# Editing a nanobody against an Acidobacteriota carrier domain-containing protein

The target is a carrier domain-containing protein from unclassified Acidobacteriota, possibly just one domain of it: MSSIEIEERVIAAIKKNGRLDSVPVGLDTTFDELKLESLAIICTVFDLEDTFNITIPDDAARNMRCVRDVVDGVAFLIASTPGLSVEGRN

The starting nanobody, numbered sequentially along the chain: QVQLVESGGGLVQAGGSLRLSCAASGSDISGDPAGWYRQAPGKQRELVAAIKTPRSIWYADSVKGRFTLSRDNAKNTVYLQMNSLKPEDTAVYYCNVGGDRSYWGQGTQVTVSS

Co-folded model of the target and the binder:
């Protein structure tokens, strides 16, 4: 899965859960700038776990501050857990 | 228009239990994410538990193992079972649905005395 495809899906999940349809969102946009509620952030994490068949540890999610952090974290987790998480949450 | 009514707060001794309820009216919330936040005096509001699906439930480290979030779709209600309560759990607890700033309850006070 390409870095660009990961970026596109991450931004879409953030915009959906944050109701940010008309807000510009790029790799260096921070979550503080977007004023996301914590529930929206957690739901975004859940959506990404489902989309990419990965498990995002809570401490990793807590340390993510901007879109780039999420894209990099997802790419790392995809590379680190090949083919193991198909049947649900680990 | 969704209206959320929180209940179940009160005064309890450390080590005790309370069950909070968040009853929704005006719309079915069964497909929506929901969460419980708390705000202690002088602190920022913090999310303590969240549910998106029956398999997607999150807890903050400070409450993990002690609090249990559940949902009863037939009653259009979200619950927070709070066990082994500590004085640091003292706060006003709020229910939120959909991550939308418009769908909040009024809050219910939980006070844990030592």

All structures and binding outcomes here are computed predictions, not measurements.

## 1. Ala34Met

Ala34Met, in the binder's CDR1, left the modelled interface essentially unchanged. Alanine only grazed the target's Leu39, and methionine did no more despite its length. A nearby pairing of like charges, binder Asp61 with target Asp58, disappeared without any evident benefit. The starting design remained the incumbent.

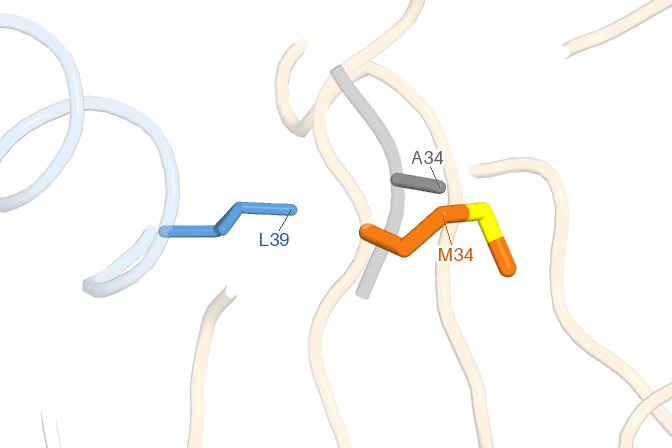
Ala34Met beside target Leu39, with the old side chain in gray, the new one in orange and target residues in blue. Each close-up shows one of several predicted models, with close polar atoms joined by dashes; only those that persist from model to model count as bonds in the text.

## 2. Lys52Leu

With Lys52Leu in CDR2, the modelled interface deteriorated sharply. Lysine had done two jobs: its hydrocarbon stem lay against the target's Cys43 and Phe46, and its charged tip formed a salt bridge with Asp47. Leucine offers only the nonpolar part. The mutant could not be placed reliably on the target, so the lost charge is a plausible cause, but no new contacts could be read.

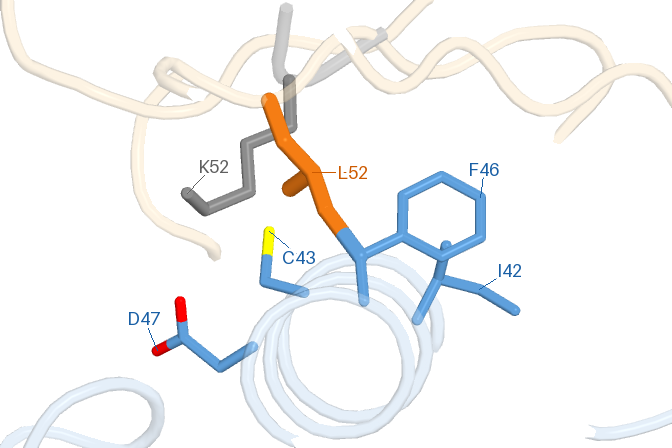
Lys52Leu with target Ile42, Cys43, Phe46 and Asp47.

## 3. Pro33Trp

Pro33Trp, in CDR1, caused a large deterioration of the modelled interface. The compact proline had rested on the target's Cys43, whereas the tryptophan mutant had no dependable binding orientation. An indole ring may be too big for this spot, and replacing proline also frees a backbone angle that could have been holding the loop in shape.

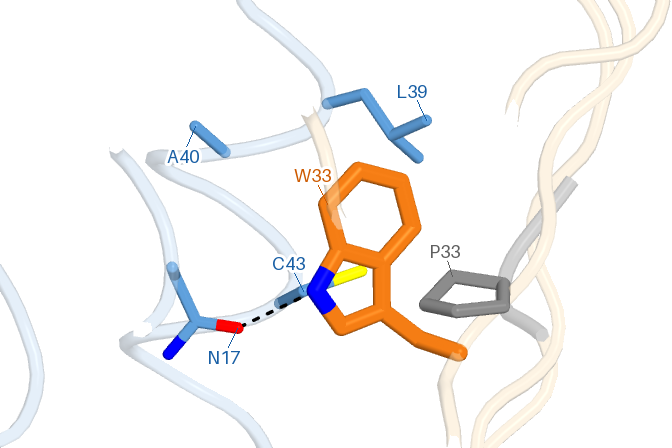
Pro33Trp with target Asn17, Leu39, Ala40 and Cys43.

## 4. Ile57Met

The CDR2 edit Ile57Met made no appreciable difference to the modelled interface. Both side chains had only marginal contact with the target's Phe46. Exchanging one hydrophobic residue for another probably mattered little because the position contributed little.

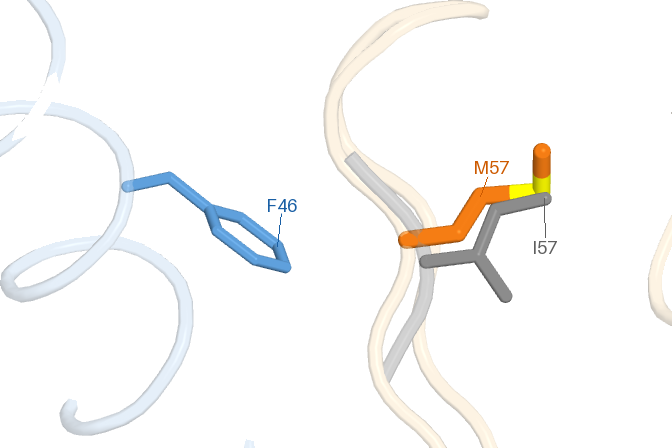
Ile57Met near target Phe46.

## 5. Lys52Ile

The modelled interface deteriorated with Lys52Ile. Isoleucine kept lysine's contacts with the target's Cys43 and Phe46 and also reached Ile42, but it could not form the salt bridge to Asp47. Together with the leucine mutant, this suggests that a branched hydrophobic side chain is a poor trade for a long, positively charged one here.

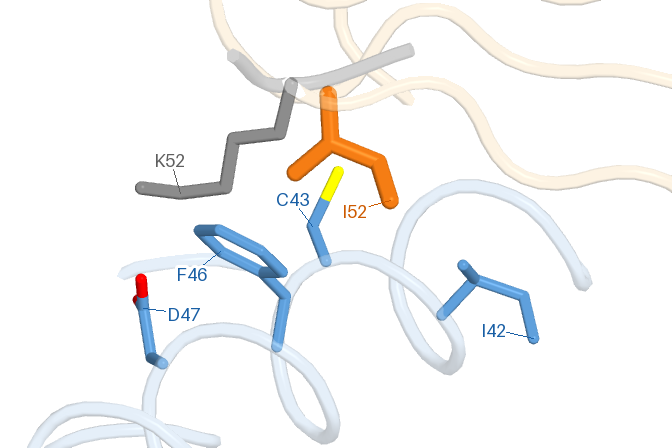
Lys52Ile with target Ile42, Cys43, Phe46 and Asp47.

## 6. Pro33Leu

Under Pro33Leu, the modelled interface deteriorated badly. Proline's fit against the target's Cys43 gave way to a complex too uncertain to interpret. Leucine is much smaller than tryptophan, so either the space is very tight or the loop depends on proline's rigidity.

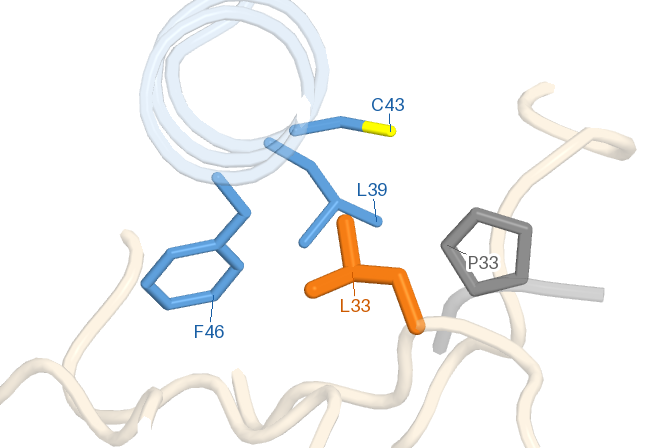
Pro33Leu with target Leu39, Cys43 and Phe46.

## 7. Gly98Leu

Gly98Leu, in CDR3, improved the modelled interface. Glycine, having no side chain, had only brushed the target's Arg19 and Leu39. Leucine settled against Leu39 and Ala40, and its backbone made a hydrogen bond to Arg19. The binder's Asn96 also came into contact with Leu39.

The likely explanation is that leucine covered nonpolar surface that glycine had left open, perhaps steadying the loop too. This mutant became the incumbent.

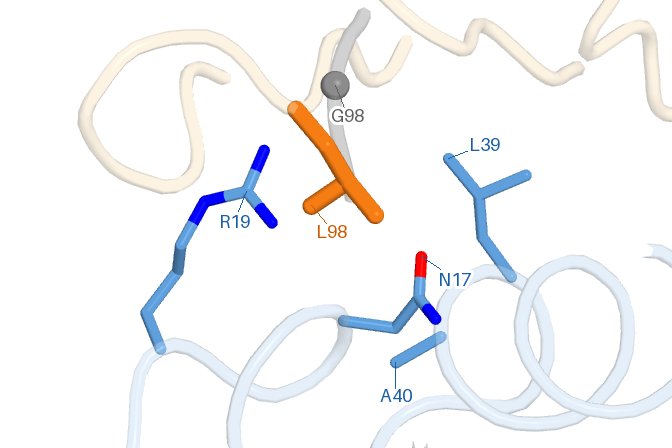
Gly98Leu with target Asn17, Arg19, Leu39 and Ala40.

## 8. Arg101Gln

The modelled interface held steady with Arg101Gln, also in CDR3. Arginine and glutamine each just skimmed the target's Arg19. Removing a positive charge near another can relieve repulsion, but these two were apparently too loosely associated for it to matter. The incumbent kept Arg101.

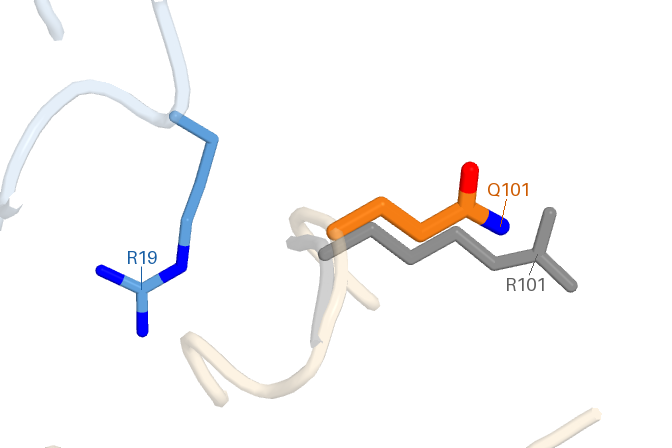
Arg101Gln near target Arg19.

## 9. Pro33Ile

Pro33Ile brought a steep deterioration in the modelled interface. Where proline had contacted the target's Cys43, isoleucine met Leu39, Ile42, Cys43 and Phe46. That looks like a good hydrophobic match, so the contacts do not explain the result. Crowding or a change in CDR1 shape could have outweighed the wider coverage.

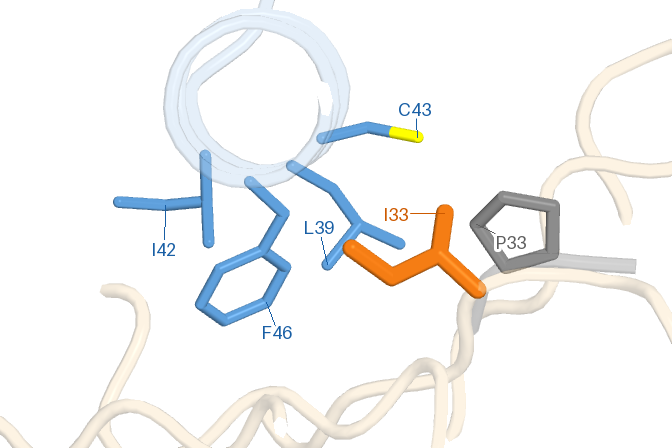
Pro33Ile with target Leu39, Ile42, Cys43 and Phe46.

## 10. Gly35Asn

When Gly35Asn was introduced in CDR1, the modelled interface deteriorated. Glycine had scarcely reached the target's Leu39, while asparagine pressed against it, and the binder shifted position. Framework residue Tyr37 lost its hydrogen bonds to the backbone of target Ser38 and Leu39, along with its packing against Leu39.

The new arrangement paired binder Ala50 with target Phe46, Lys52 with Asp50, and Arg55 with Asn53, but these gains did not compensate. Glycine probably leaves the room that lets Leu39 sit close to Tyr37.

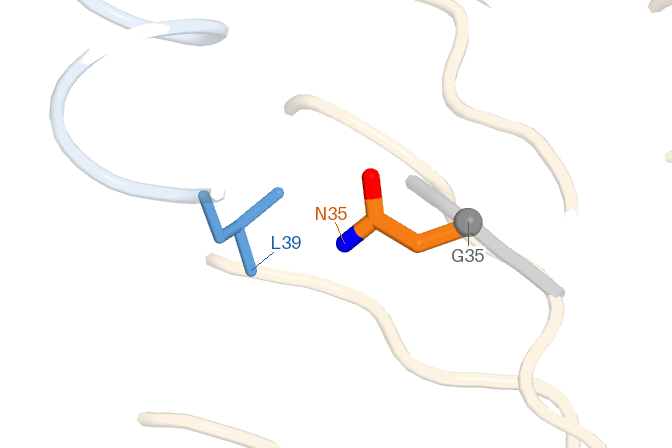
Gly35Asn beside target Leu39, with the old binder laid onto the new pose.

## 11. Pro33Met

Pro33Met made the modelled interface deteriorate. Like isoleucine, methionine extended proline's Cys43 contact to the target's Leu39, Ile42 and Phe46. Elsewhere, binder Trp58 traded its hydrogen bond to target Asp58 for simple packing, and the backbone hydrogen bond from Leu98 to target Arg19 was replaced by one from Asp100. The binder's Asp61 also moved clear of Asp58.

Methionine's flexibility may explain why it cost less than isoleucine had, though it still seemed to disturb the surrounding fit.

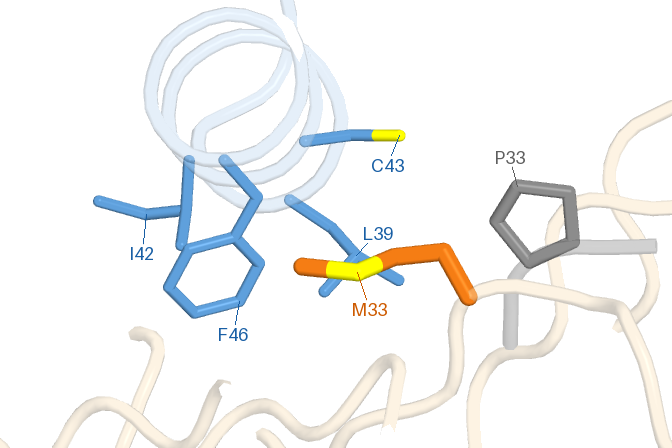
Pro33Met with target Leu39, Ile42, Cys43 and Phe46.

## 12. Ser56Arg

With Ser56Arg in CDR2, the modelled interface improved. Serine had rested against the target's Phe46. Arginine kept that contact and extended to form salt bridges with Glu49 and Asp50.

This stretch of target helix puts an aromatic ring beside acidic side chains, which should suit a residue with a hydrocarbon stem and a positive tip, much as it suits the binder's Lys52. The mutant became the incumbent, now carrying Gly98Leu/Ser56Arg.

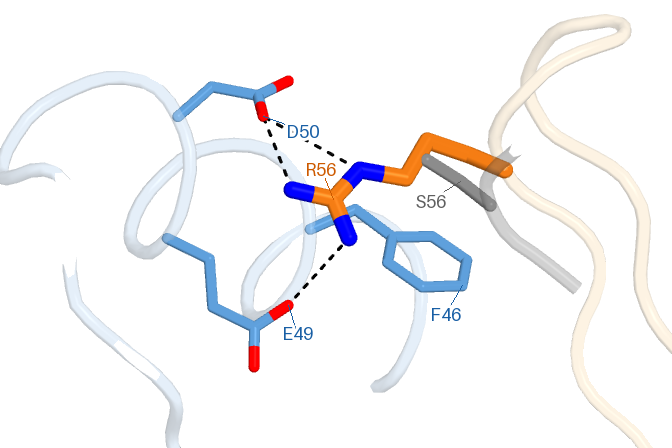
Ser56Arg with target Phe46, Glu49 and Asp50.

## 13. Gly99Ser

Gly99Ser, in CDR3, neither improved nor weakened the modelled interface to any real degree. Glycine hydrogen-bonded to the target's Arg19 through its backbone, and serine did the same. A main-chain bond needs no particular side chain as long as the loop keeps its shape. The edit was not carried forward.

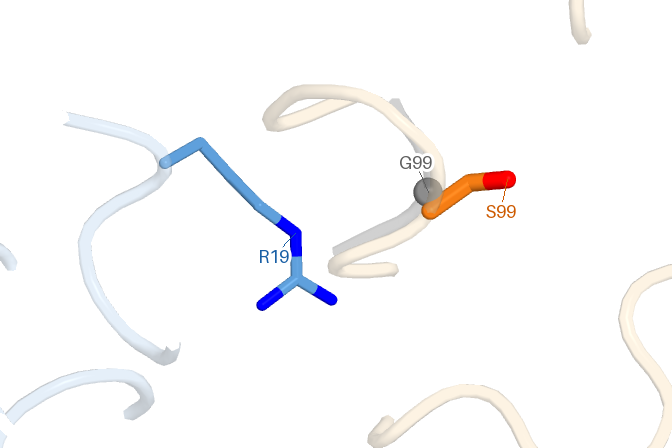
Gly99Ser beside target Arg19.

## 14. Gly35Asp

The modelled interface deteriorated severely with Gly35Asp. Aspartate lay against the target's Leu39, which glycine had hardly met, and binder Tyr37 again lost its Leu39 packing and its hydrogen bonds to the Ser38 and Leu39 backbone. New contacts from binder Pro33 to Leu39, Leu98 to Arg19, and Ser102 to Glu37 did not rescue it.

The shared loss with asparagine points to crowding. Aspartate may have paid a further penalty for putting a charge against a hydrophobic side chain.

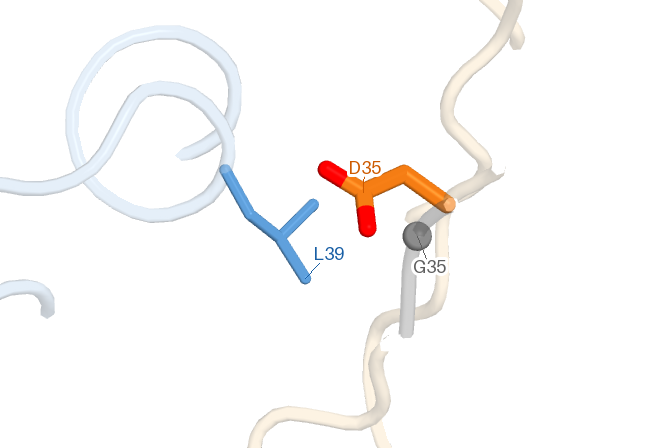
Gly35Asp beside target Leu39.

## 15. Pro33Ile

Pro33Ile, this time on the incumbent containing Arg56, made the modelled interface deteriorate, though less steeply than before. Isoleucine again spread beyond the target's Cys43 to Leu39, Ile42 and Phe46. The binder gained a Leu47 contact with Leu39 and salt bridges from Asp61 to target Arg62 and from Lys64 to target Asp58.

However, binder Trp58 lost its hydrogen bond to Asp58, and Trp104 came away from target Glu37. Accommodating isoleucine seems to have rearranged distant contacts at a net cost.

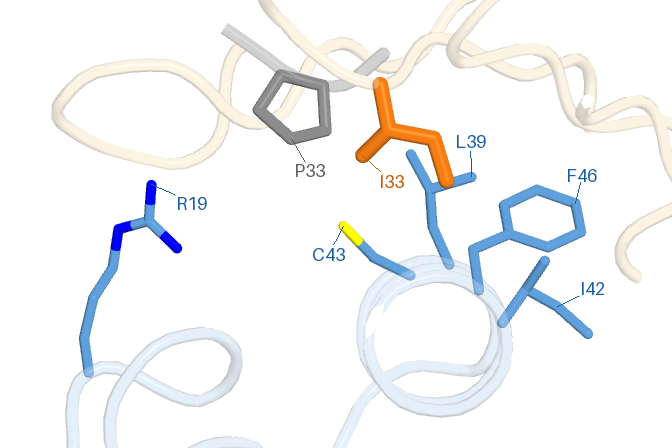
Pro33Ile with target Arg19, Leu39, Ile42, Cys43 and Phe46.

## 16. Gly99Lys

After Gly99Lys, the modelled interface was about as good as before. The backbone hydrogen bond to the target's Arg19 survived, and lysine's charge brought no evident penalty. Binder Asn96 and Leu98 lost contact with target Leu39, while Pro33 picked it up and Leu98 leaned on Arg19. These exchanges may have cancelled out, and the incumbent kept its glycine.

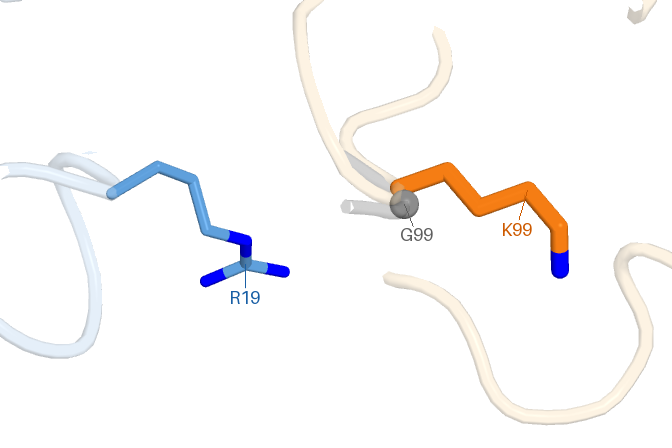
Gly99Lys beside target Arg19.

## 17. Leu98Ile

Leu98Ile produced no meaningful change in the modelled interface. Isoleucine preserved the backbone hydrogen bond to the target's Arg19 and the contacts with Leu39 and Ala40, and added some packing against Arg19. The site appears to accept a medium aliphatic side chain with either branching pattern. Leucine stayed.

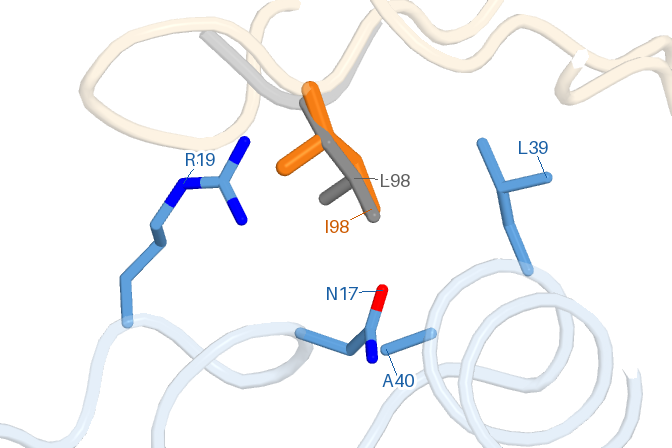
Leu98Ile with target Asn17, Arg19, Leu39 and Ala40.

## 18. Pro33Phe

A large deterioration of the modelled interface followed Pro33Phe. Phenylalanine kept proline's contact with the target's Cys43 and added Leu39. But binder Lys52 no longer lay against Cys43 and Phe46, and Trp58 lost its hydrogen bond to target Asp58. The bulky ring probably kept CDR2 from seating properly on the helix.

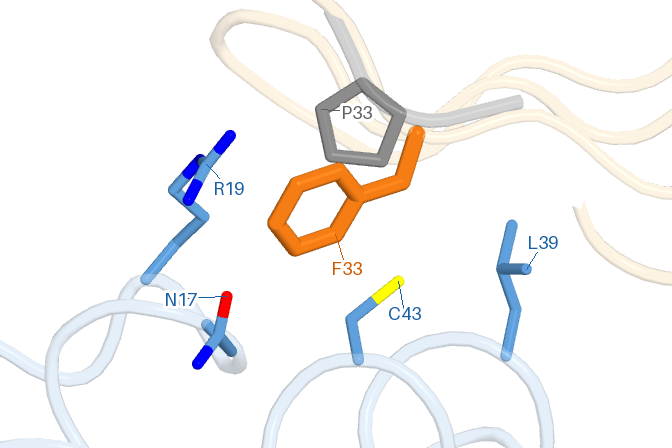
Pro33Phe with target Asn17, Arg19, Leu39 and Cys43.

## 19. Pro33Lys

With Pro33Lys, the modelled interface deteriorated greatly. Lysine retained the contact with the target's Cys43 and formed a salt bridge with Asp47. Binder Lys52 left Cys43, moved away from the like-charged target Lys16 and gained a bridge to Asp50, while Arg56 lost its own bridge to Asp50. Binder Leu47 and Ala50 picked up contacts with Leu39 and Phe46, respectively.

The extra lysine may have displaced charge pairs that were already well arranged. Like the other replacements, it was also larger than proline and lacked its backbone constraint.

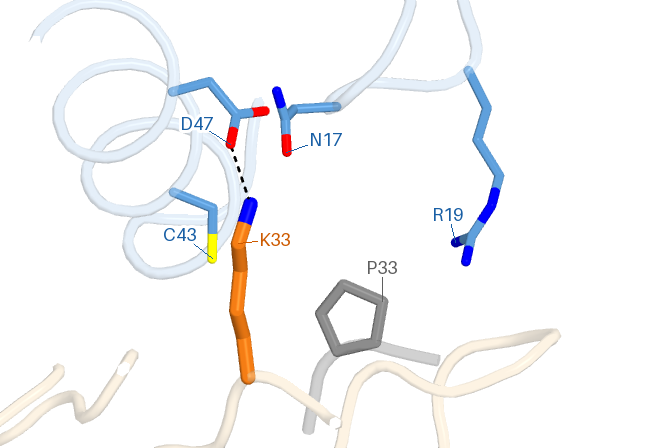
Pro33Lys with target Asn17, Arg19, Cys43 and Asp47.

## The resulting design

The best design overall was Ser56Arg/Gly98Leu. Its modelled interface was greatly improved over the start and was predicted with confidence.

Its sequence: QVQLVESGGGLVQAGGSLRLSCAASGSDISGDPAGWYRQAPGKQRELVAAIKTPRRIWYADSVKGRFTLSRDNAKNTVYLQMNSLKPEDTAVYYCNVLGDRSYWGQGTQVTVSS

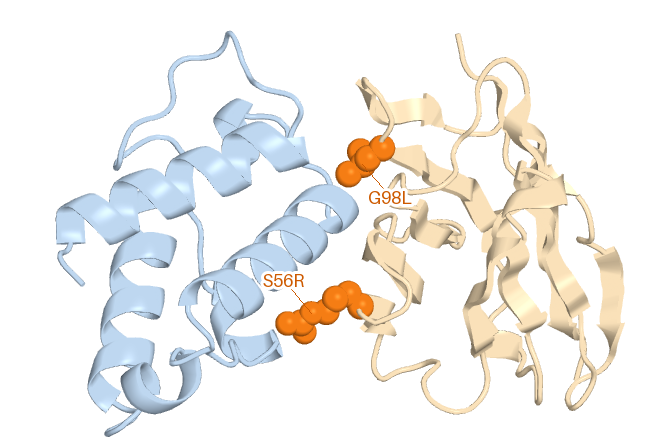
The whole final complex, with the target in pale blue, the binder in pale orange and the side chains that differ from the start as orange spheres.

## What this target wants from a binder

The predictions favor covering the target's nonpolar helical surface at Leu39, Ala40, Ile42, Cys43 and Phe46 while pairing with the acidic residues beside it. In CDR2, that means long, positive side chains: Lys52 for target Asp47, and Arg56 for Glu49 and Asp50, both also lying against Phe46. The binder's Trp58 supplies an aromatic surface for Ile42 and Phe46 and a hydrogen bond to target Asp58.

In CDR3, they favor leucine or isoleucine at position 98 to cover target Leu39 and Ala40, with the backbone of residues 98 and 99 available to Arg19. The framework takes part too, with Tyr37 bonding to the target's Ser38 and Leu39 backbone, Leu47 against Ser38, and Arg45 and Trp104 meeting Glu37. Those framework residues and Trp58 were never edited, so their importance is inferred from contacts.

The predictions also favor keeping Pro33 and Gly35 in CDR1. The things to avoid are larger residues at 33, even ones that touch more of the target, side chains at 35 that crowd Leu39, and hydrophobic replacements for Lys52. The edits tried at binder positions 34, 57, 99 and 101 were tolerated but offered no predicted gain.